# Mutations in an antibody Fv against a Bacillales histidine phosphatase family protein

The binder covers a patch of loops and adjoining helices on a histidine phosphatase family protein from Bacillales. This surface combines prolines, small nonpolar side chains and exposed backbone with an aspartate and several lysines and arginines. All structures and effects here are predicted, and none comes from measurement.

Target sequence: MKKLYCIRHCSAEGQHPDAALTADGEKQALDLFLYMKELEIDVIISSPYVRAKQTVRHLAESKKLKIEVDARLGERRLAGTDLPDWLEHLKRSFEDEHAVLPGGESSYEASKRALSLVDDLLQRKENHIALVTHGNLLALLLKAFDPSAGFHTWQALTNPDVYEIDLTEKRVRRLWA

Starting Fv: VH: EVQLVQSGAEVKKPGASVKVSCKASGYTITDYDIYWVRQAPGQGLEWIGEILYDQDDTNFNEKFKSRATLTVDTSTSTAYLELSSLRSEDTAVYYCARGYNLDYWGQGTLVTVSS VL: DIQMTQSPSSLSASVGDRVTITCKASQNIYGWLAWFQQKPGKAPKGLIYSTSNLQSGVPSRFSGSGSGTDFTLTISSLQPEDFATYYCQQHVNNYLTFGQGTKVEIK

Predicted complex (target, then binder):
């Protein structure tokens, strides 16, 4: 009966962990709240990134829930520096989960930390859990429950985006748009 | 530009309380957590705690939890640290900092506790 | 509590030297490691966040690396303005810990 509502953050000013939502992102956060206010949500757990916390601020206030923070929801680091061919590297990382660039983490390492959080959530009493994260990590989390997920899943994500994972039935479905 | 400007130096006796202010400008104070860190003379950095804007959501170093209070006044864009039951070992420079990576720091406030 | 241990606690170096400082966490911190520089009488200044990302305005001679529990700050060619104390810092699980500091002194 345990369900995860996995949320990709709204549009943001940049990639820095402290980069805030854009003006459009703030409007999207309100739209996300209006959509999700009818869902039963027992706890909200967010990436430490400012844009992730801001994405669910309205939902948290309405539900009278704290936004818990868990570092395992942080975006997957592709590399330690910006790369002109980053998209090709990202695509390859879905094909070879152990591929790693200097200063980055592999898809395997990122998946492992995301699933470590899921294992902890199986022990918690809450049945309806909102998770707020980032595009690459979301796609990897979905792939753990839907083997057909991959680079195309990442490509199709929007800001925001919402997926439901039914941990009992091991079923993934997209709820947003 | 983001700035954090702290209140001036304080001299206190053991057993007193001190309230250090940290005025934020150049951003909306409710968008970022505020962190409090101190540094005793000749020592390293020690985290005291953190506060989110709109709730009494605070996390503390257990060492300070019983004596420290963190607040934010949004009308003045000012964060406060209050530390009670002061002891001589509380003599330190107290800093506020902003953001998960502590990317902006106040100038520091020297608090001297002496009998 | 996650403890952060820096090595060495101090070092002496000359302008132009390569300097390496290490930081070890007592448990996995998922790359949430930052490095700070502090000069006497000044507030700390951020150098690196998330293991390897340079803060804005930080010279490229500074670099960070590591994963899991083991992290390194490198200054590729030490400059006169780099004589300072350096701190590593972890920020996971709603609390924050600094390493004890590494003082880099002029030889």
């Amino acid at each position: 009966m345990k369900k995860l509502y996995c949320i990709r953050h709204c549009s943001a000013e940049g990639q820095h962990p402290d980069a805030a939502l854009t003006a459009d992102g703030e409007k999207q956060a309100l739209d996300l709240f209006l959509y999700m206010k009818e869902l039963e949500i027992d706890v909200i757990i967010s990436s430490p990134y400012v844009r992730a916390k801001q994405t669910v601020r309205h939902l948290a206030e309405s539900k009278k829930l704290k936004i818990e923070v868990d570092a395992r929801l942080g975006e997957r680091r592709l590399a330690g520096t910006d790369l002109p061919d980053w998209l090709e590297h990202l695509k390859r990382s879905f094909e070879d989960e152990h591929a790693v660039l200097p200063g980055g983490e592999s898809s395997y390492e990122a998946s492992k930390r995301a699933l470590s959080l899921v294992d902890d959530l199986l022990q918690r009493k809450e049945n309806h859990i909102a998770l707020v994260t980032h595009g690459n990590l979301l796609a990897l989390l979905l792939k753990a429950f839907d083997p057909s997920a991959g680079f195309h899943t990442w490509q199709a994500l929007t800001n925001p985006d919402v997926y439901e994972i039914d941990l009992t039935e091991k079923r993934v479905r997209r709820l947003w748009a | 530009e983001v700035q954090l400007v702290q209140s001036g130096a304080e001299v206190k006796k053991p057993g007193a309380s001190v309230k250090v202010s940290c005025k934020a400008s150049g951003y909306t104070i409710t968008d970022y957590d505020i962190y409090w860190v101190r540094q005793a003379p000749g020592q390293g950095l020690e985290w005291i705690g953190e506060i989110l804007y709109d709730q009494d959501d605070t996390n503390f170093n257990e060492k300070f939890k019983s004596r420290a209070t963190l607040t934010v006044d949004t009308s003045t864009s000012t964060a406060y640290l209050e530390l009670s039951s002061l002891r001589s070992e509380d003599t330190a420079v107290y800093y506020c900092a902003r953001g998960y990576n502590l990317d902006y720091w106040g100038q520091g406030t020297l608090v001297t506790v002496s009998s | 509590d996650i403890q952060m241990t820096q090595s060495p606690s101090s070092l002496s170096a000359s302008v132009g030297d390569r300097v390496t400082i290490t930081c070890k966490a007592s448990q996995n911190i998922y790359g949430w490691l930052a490095w700070f520089q502090q000069k006497p009488g000044k507030a700390p200044k951020g150098l690196i966040y998330s293991t390897s990302n340079l803060q804005s305005g930080v010279p490229s001679r500074f670099s960070g690396s590591g994963s899991g529990t083991d992290f390194t700050l490198t200054i590729s060619s030490l400059q006169p303005e780099d004589f300072a104390t350096y701190y590593c810092q972890q920020h996971v699980n709603n609390y924050l810990t600094f390493g004890q500091g590494t003082k880099v002194e002029i030889k």

Numbering is sequential along each chain and follows no antibody scheme. Binder residues are marked VH or VL, and all others are the target's.

## Design 1: VL V92F

VL Val92, in CDR-L3, rests against Ala71. Taken on its own, V92F appears binding-neutral in the prediction and is not kept. Phenylalanine reaches Arg72 as well as Ala71, so a ring seems to fit without clear benefit.

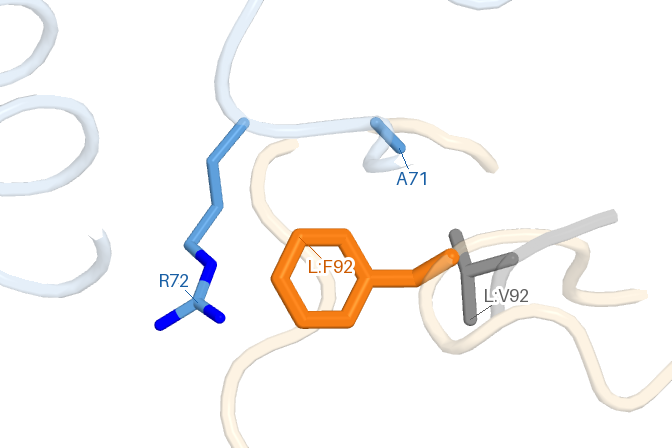
VL V92F beside Ala71 and Arg72, with the old side chain gray, the new one orange and target residues blue. Throughout, dashed lines are the polar contacts of just the one model drawn; some don't hold up in repeat predictions, and the text doesn't count them.

## Design 2: VH G99H

VH Gly99, in CDR-H3, only grazes Asp18. The G99H variant is expected to bind far more weakly than the starting design. It cannot be placed reliably on the target, possibly because the loop has no room for a ring here or depends on glycine's flexibility.

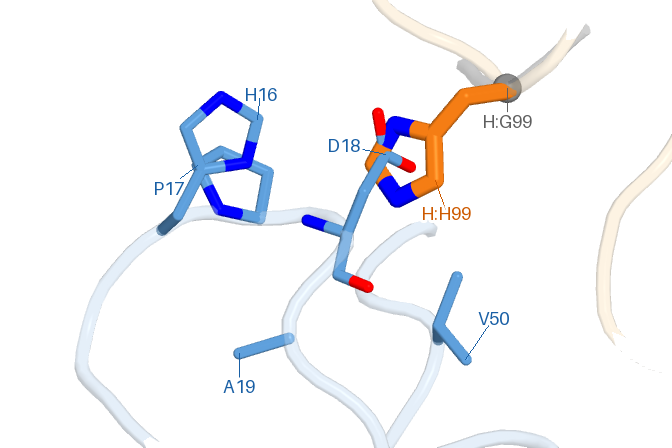
VH G99H, overlaid on the earlier pose, near His16, Pro17, Asp18 and Val50.

## Design 3: VH D54E/VL G31K

VH Asp54 makes no lasting target contact, and VL Gly31 brushes Arg77. This pair greatly weakens predicted affinity, and no dependable pose emerges. Lysine near Arg77 may be repelled or crowded, but the two mutations cannot be separated.

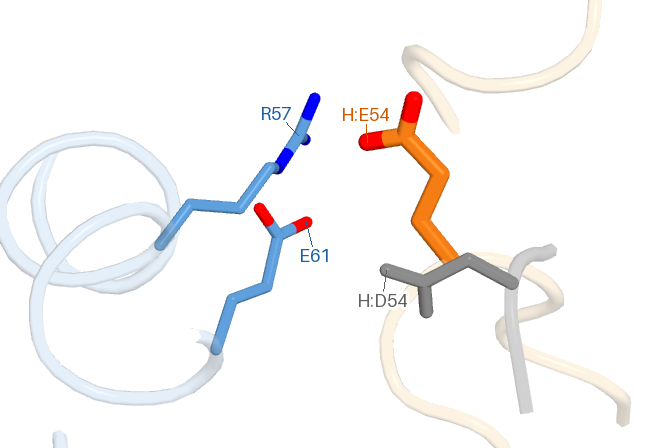
VH D54E, overlaid on the earlier pose, with Arg57 and Glu61.

## Design 4: VH Y100S

VH Tyr100, in CDR-H3, lies against Pro48 and hydrogen-bonds to Asp18 through its own backbone. Taken on its own, Y100S appears to strongly disfavor modelled binding. The binding mode becomes uncertain, probably because serine is too small to cover the nonpolar proline ring.

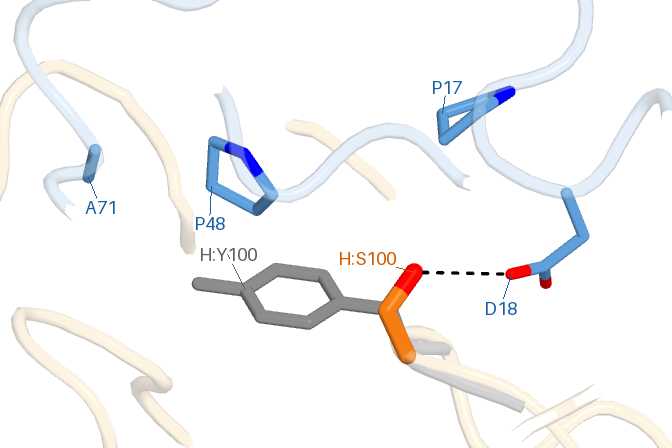
VH Y100S with Pro17, Asp18, Pro48 and Ala71.

## Design 5: VL Y49Q

The framework residue VL Tyr49 leans on His16 and Pro17. The Y49Q variant is predicted to bind more weakly than the start, still the best design so far. Glutamine holds neither contact, and VL Trp32 loses Pro48. New contacts, from VH Tyr53 to Arg57, VH Asn101 to Pro17 and VL Tyr30 to Ser116, apparently fail to compensate.

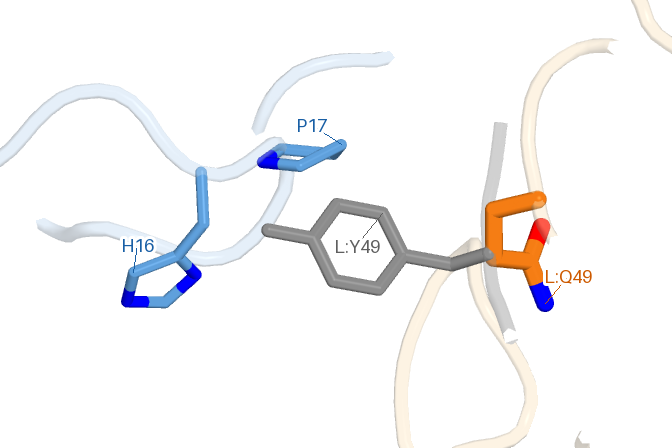
VL Y49Q beside His16 and Pro17.

## Design 6: VL Y49F

This mutation keeps the ring that meets His16 and Pro17 and removes only its hydroxyl. Y49F sharply lowers computed affinity and leaves the pose unresolved. A ring alone seems insufficient, although the contacts do not explain why phenylalanine fares worse than glutamine.

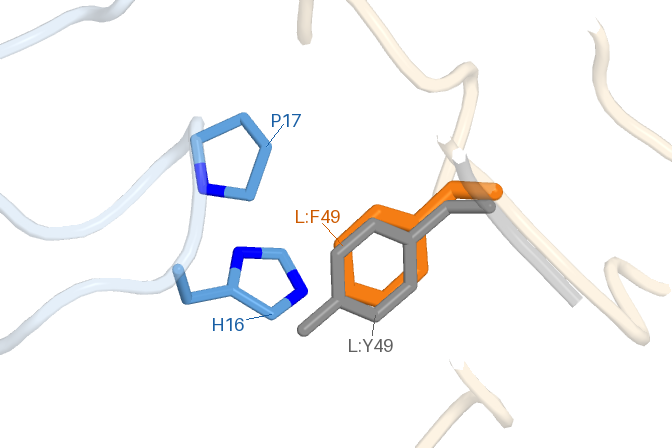
VL Y49F beside His16 and Pro17.

## Design 7: VL Y30R/S50D

VL Tyr30, in CDR-L1, lies along Arg72 and Arg113, while VL Ser50 skims Pro17 and Arg77. Taken together, the mutations appear to strongly disfavor predicted binding. The complex has no reliable arrangement. Repulsion between the new arginine and the target's arginines is plausible, though S50D may contribute.

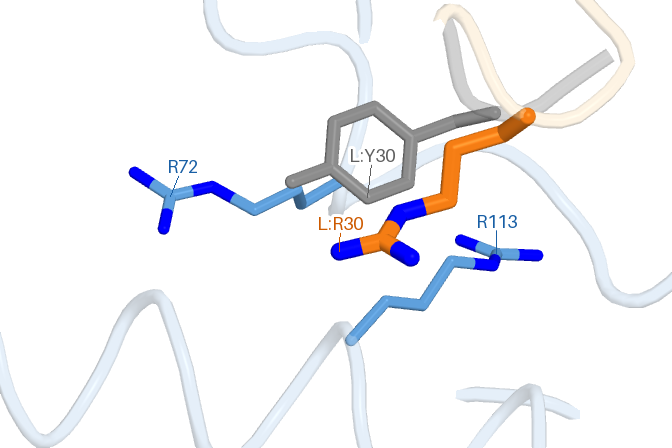
VL Y30R with Arg72 and Arg113.

## Design 8: VH Y32F/D57Q

VH Tyr32, in CDR-H1, touches Asp18 and Val50 and hydrogen-bonds to the Asp18 backbone. VH Asp57, in CDR-H2, forms a salt bridge with Lys66. The variant is expected to bind more weakly than the start. Phenylalanine keeps only the packing against Asp18, and glutamine meets Lys66 without pairing charges. Either loss could be responsible.

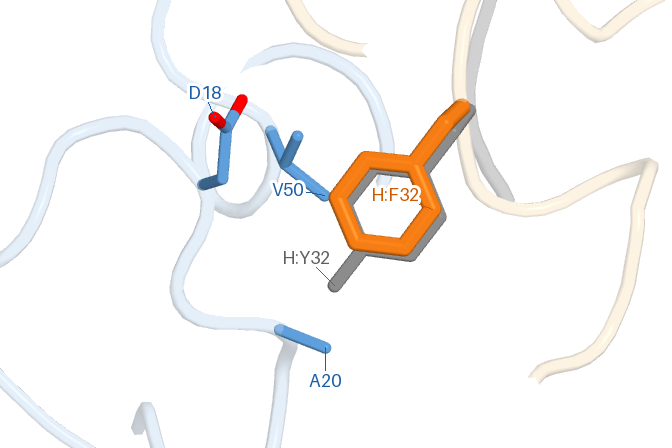
VH Y32F with Asp18, Ala20 and Val50.

## Design 9: VH Y100W/VL W32Y

VH Tyr100 contacts Pro48 and Asp18. VL Trp32, in CDR-L1, covers the target's Pro48, Tyr49 and Ala71 and hydrogen-bonds to the Ala71 backbone. The exchange improves predicted affinity, and both mutations are carried forward.

VH Trp100 meets Pro48 and Val69 but lacks the bond to Asp18, while VL Tyr32 retains only the Ala71 interactions. Elsewhere, VH Tyr53 reaches Arg57, VH Asp57 bonds to the Ile67 backbone, and the VH Thr58 backbone bonds to Lys66. Moving the larger ring from VL to VH may seat CDR-H2 better.

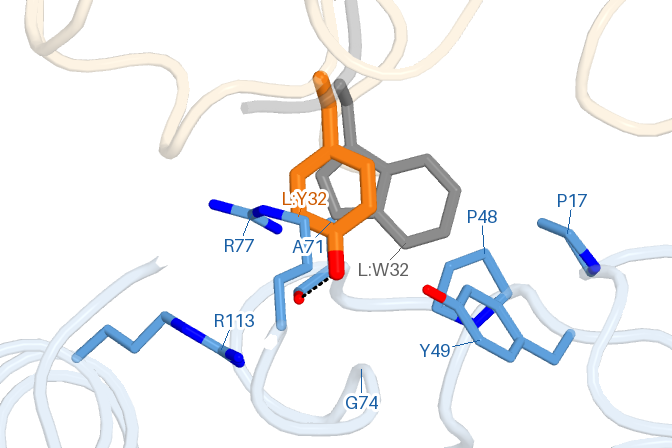
VL W32Y among the target's Pro48, Tyr49, Ala71 and Arg77.

## Design 10: VH Y53D/VL Y32M

VH Tyr53 now rests on Arg57, and VL Tyr32 touches Ala71 and bonds to its backbone. As a pair, these mutations appear to heavily disfavor computed binding. No trustworthy pose remains. Methionine cannot replace tyrosine's hydrogen bond, and losing either ring may outweigh any attraction between aspartate and Arg57.

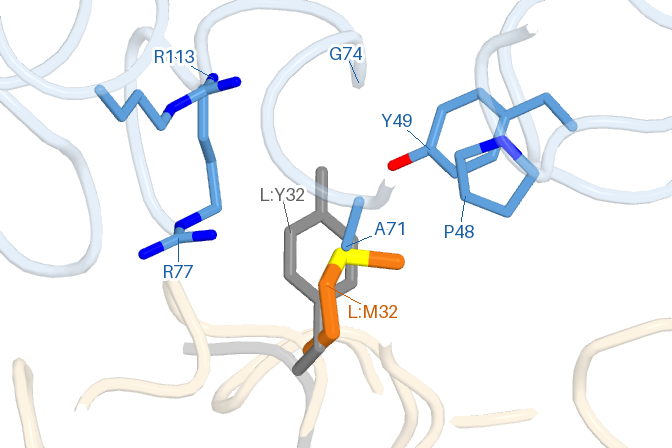
VL Y32M among the target's Pro48, Tyr49, Ala71 and Arg77.

## Design 11: VL Y32W/V92D

VL Tyr32 and VL Val92 both contact Ala71 and hydrogen-bond to its backbone. The variant is predicted to bind far more weakly than the best design so far, design 9. Its placement is uncertain. Burying a charge against Ala71 may be costly, or the restored tryptophan may crowd VH Trp100.

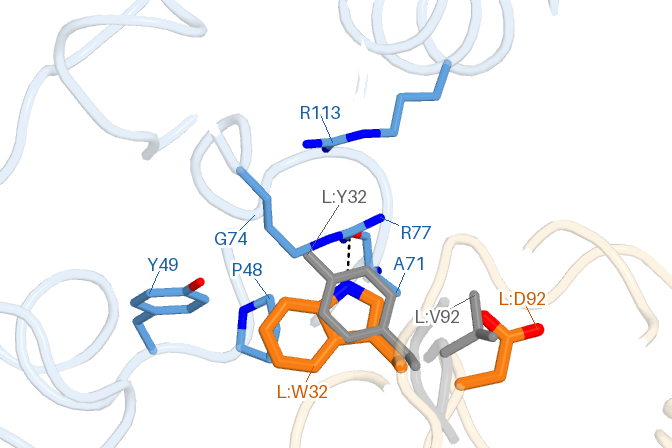
VL Y32W/V92D with the target's Pro48, Tyr49 and Ala71.

## Design 12: VH N101T

VH Asn101, in CDR-H3, makes only glancing contact with Pro17. N101T improves modelled affinity and is kept.

Threonine fits against His16, Pro17 and Asp18, hydrogen-bonding to Asp18 through both backbone and side chain. VH Trp100 gains the target's Pro17 and Tyr49 and a backbone bond to Asp18, while VL Val92 loses its bond to Ala71. The short, branched side chain probably lets CDR-H3 settle closer to this target loop.

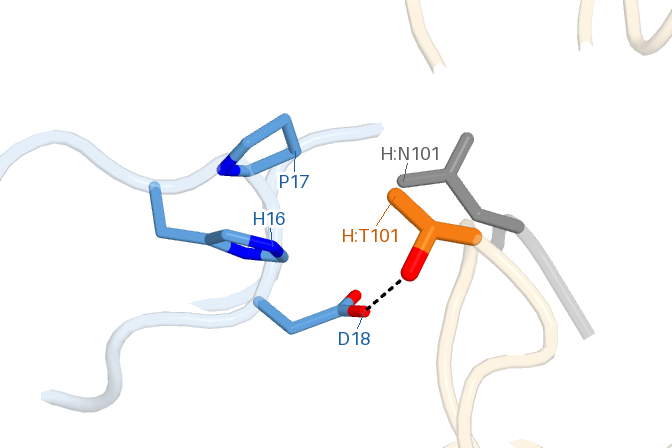
VH N101T with His16, Pro17 and Asp18.

## Design 13: VH W100V/VL N94M

VH Trp100 spans the target's Pro17, Pro48 and Tyr49, and VL Asn94 touches Val69 and bonds to its backbone. Taken together, the mutations appear to disfavor predicted binding relative to design 12.

Valine keeps Pro17 and the backbone bond to Asp18 but reaches no further. Methionine touches Val69 without a hydrogen bond. VL Tyr32 picks up the target's Tyr49, which seemingly does not offset these losses.

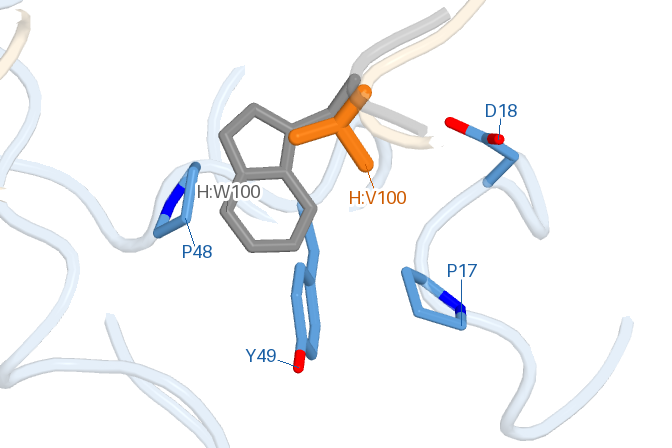
VH W100V with the target's Pro17, Asp18, Pro48 and Tyr49.

## Design 14: VH Y53L/VL Y49K

VH Tyr53 lies on Arg57, and VL Tyr49 on His16 and Pro17. The variant is expected to bind more weakly than the best design so far.

Leucine contacts Lys53, Gln54 and Arg57, but the new lysine finds no stable partner, and VH Thr101 loses its backbone bond to Asp18. Hydrogen bonds form from VL Tyr30 to Ser116 and from VL Val92 to Ala71. Designs 5 and 6 point to the loss of VL Tyr49 as the likelier cause.

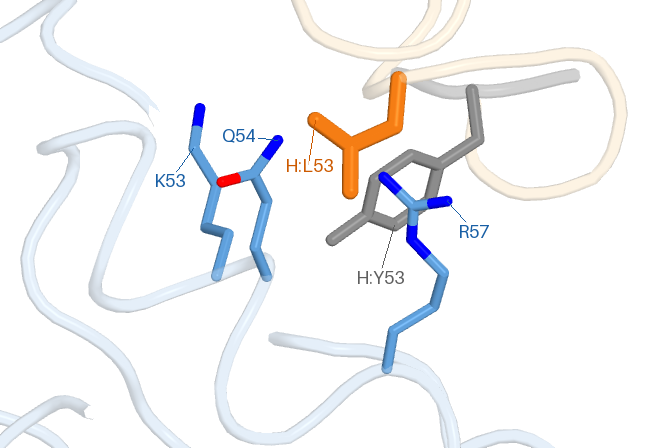
VH Y53L with Lys53, Gln54 and Arg57, the old binder overlaid on the new pose.

## Design 15: VH Y32N/VL N93A

VH Tyr32 contacts Asp18 and Val50, and VL Asn93 bonds to the Ala71 backbone. The pair leaves predicted affinity about as it is, so design 12 stands.

VH Asn32 keeps only Val50, VL Ala93 grazes Val69, and VH Trp100 loses the target's Tyr49. VL Val92 regains its backbone bond to Ala71, which may compensate. The hydrogen bond from VH Tyr32 seems dispensable here, hinting that D57Q mattered in design 8, although the backgrounds differ.

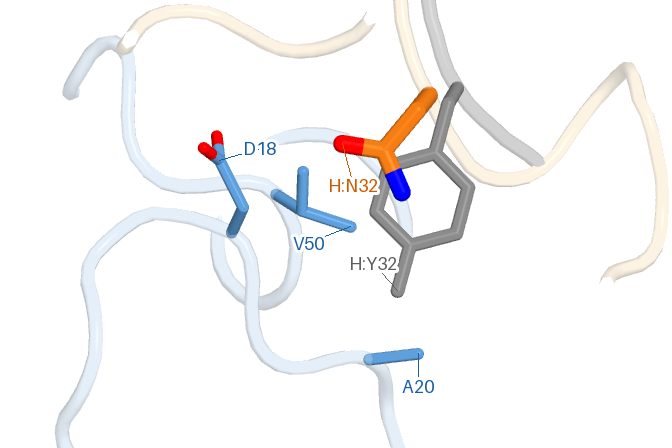
VH Y32N with Asp18, Ala20 and Val50.

## Design 16: VH Q55N/VL V92F

VH Gln55, in CDR-H2, has no persistent target contact, and VL Val92 touches Ala71. Taken together, the mutations appear to favor computed binding, and both are kept.

Phenylalanine again adds Arg72, while VH Asn55 stays unengaged. VL Tyr30 releases Arg72, and VH Thr58 loses its bond to Lys66. Because V92F alone is neutral in design 1, the gain may depend on the intervening mutations or on an indirect effect of Q55N.

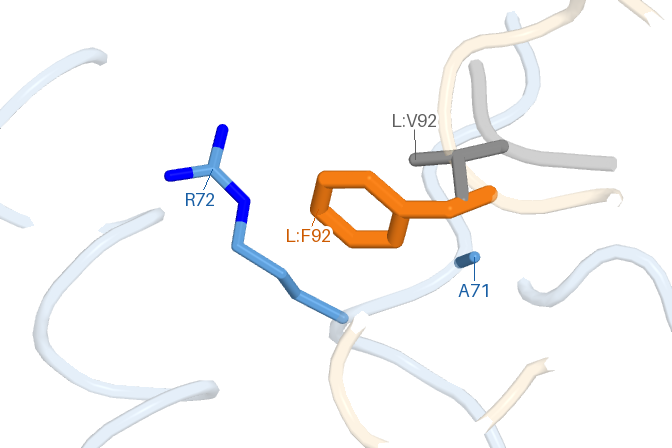
VL V92F beside Ala71 and Arg72.

## VH Q55N/Y100W/N101T with VL W32Y/V92F

Design 16 is the best overall, with a confidently modelled interface and much stronger predicted binding than the start.

Final Fv: VH: EVQLVQSGAEVKKPGASVKVSCKASGYTITDYDIYWVRQAPGQGLEWIGEILYDNDDTNFNEKFKSRATLTVDTSTSTAYLELSSLRSEDTAVYYCARGWTLDYWGQGTLVTVSS VL: DIQMTQSPSSLSASVGDRVTITCKASQNIYGYLAWFQQKPGKAPKGLIYSTSNLQSGVPSRFSGSGSGTDFTLTISSLQPEDFATYYCQQHFNNYLTFGQGTKVEIK

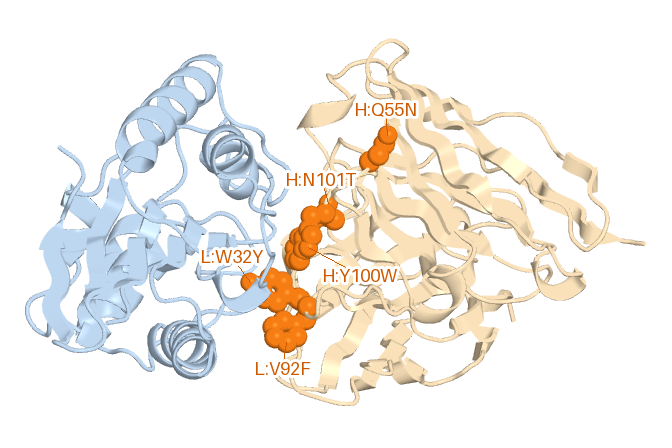
The whole final complex, with the target pale blue, the binder pale orange and side chains that differ from the start as orange spheres.

## What the target wants from a binder

The predictions favor a close fit over the His16–Asp18 loop and Pro48. That means a large aromatic at VH 100, threonine at VH 101 to bond with Asp18, and tyrosine at VL 49. Around Ala71 they favor tyrosine at VL 32, when paired with VH Trp100, and a nonpolar residue at VL 92. In the best model, VH Asp31 and VH Asp33 also pair with Arg57 and Lys53, VL Tyr30 lies against Arg113, and VL Asn94 bonds to the Val69 backbone.

The predictions disfavor shrinking VH 100, replacing VL Tyr49 and putting a bulky histidine at VH 99. With less certainty, since the mutations come in pairs, they also disfavor positive charge at VL 30 or VL 31, negative charge at VL 92, and removing the charge of VH Asp57.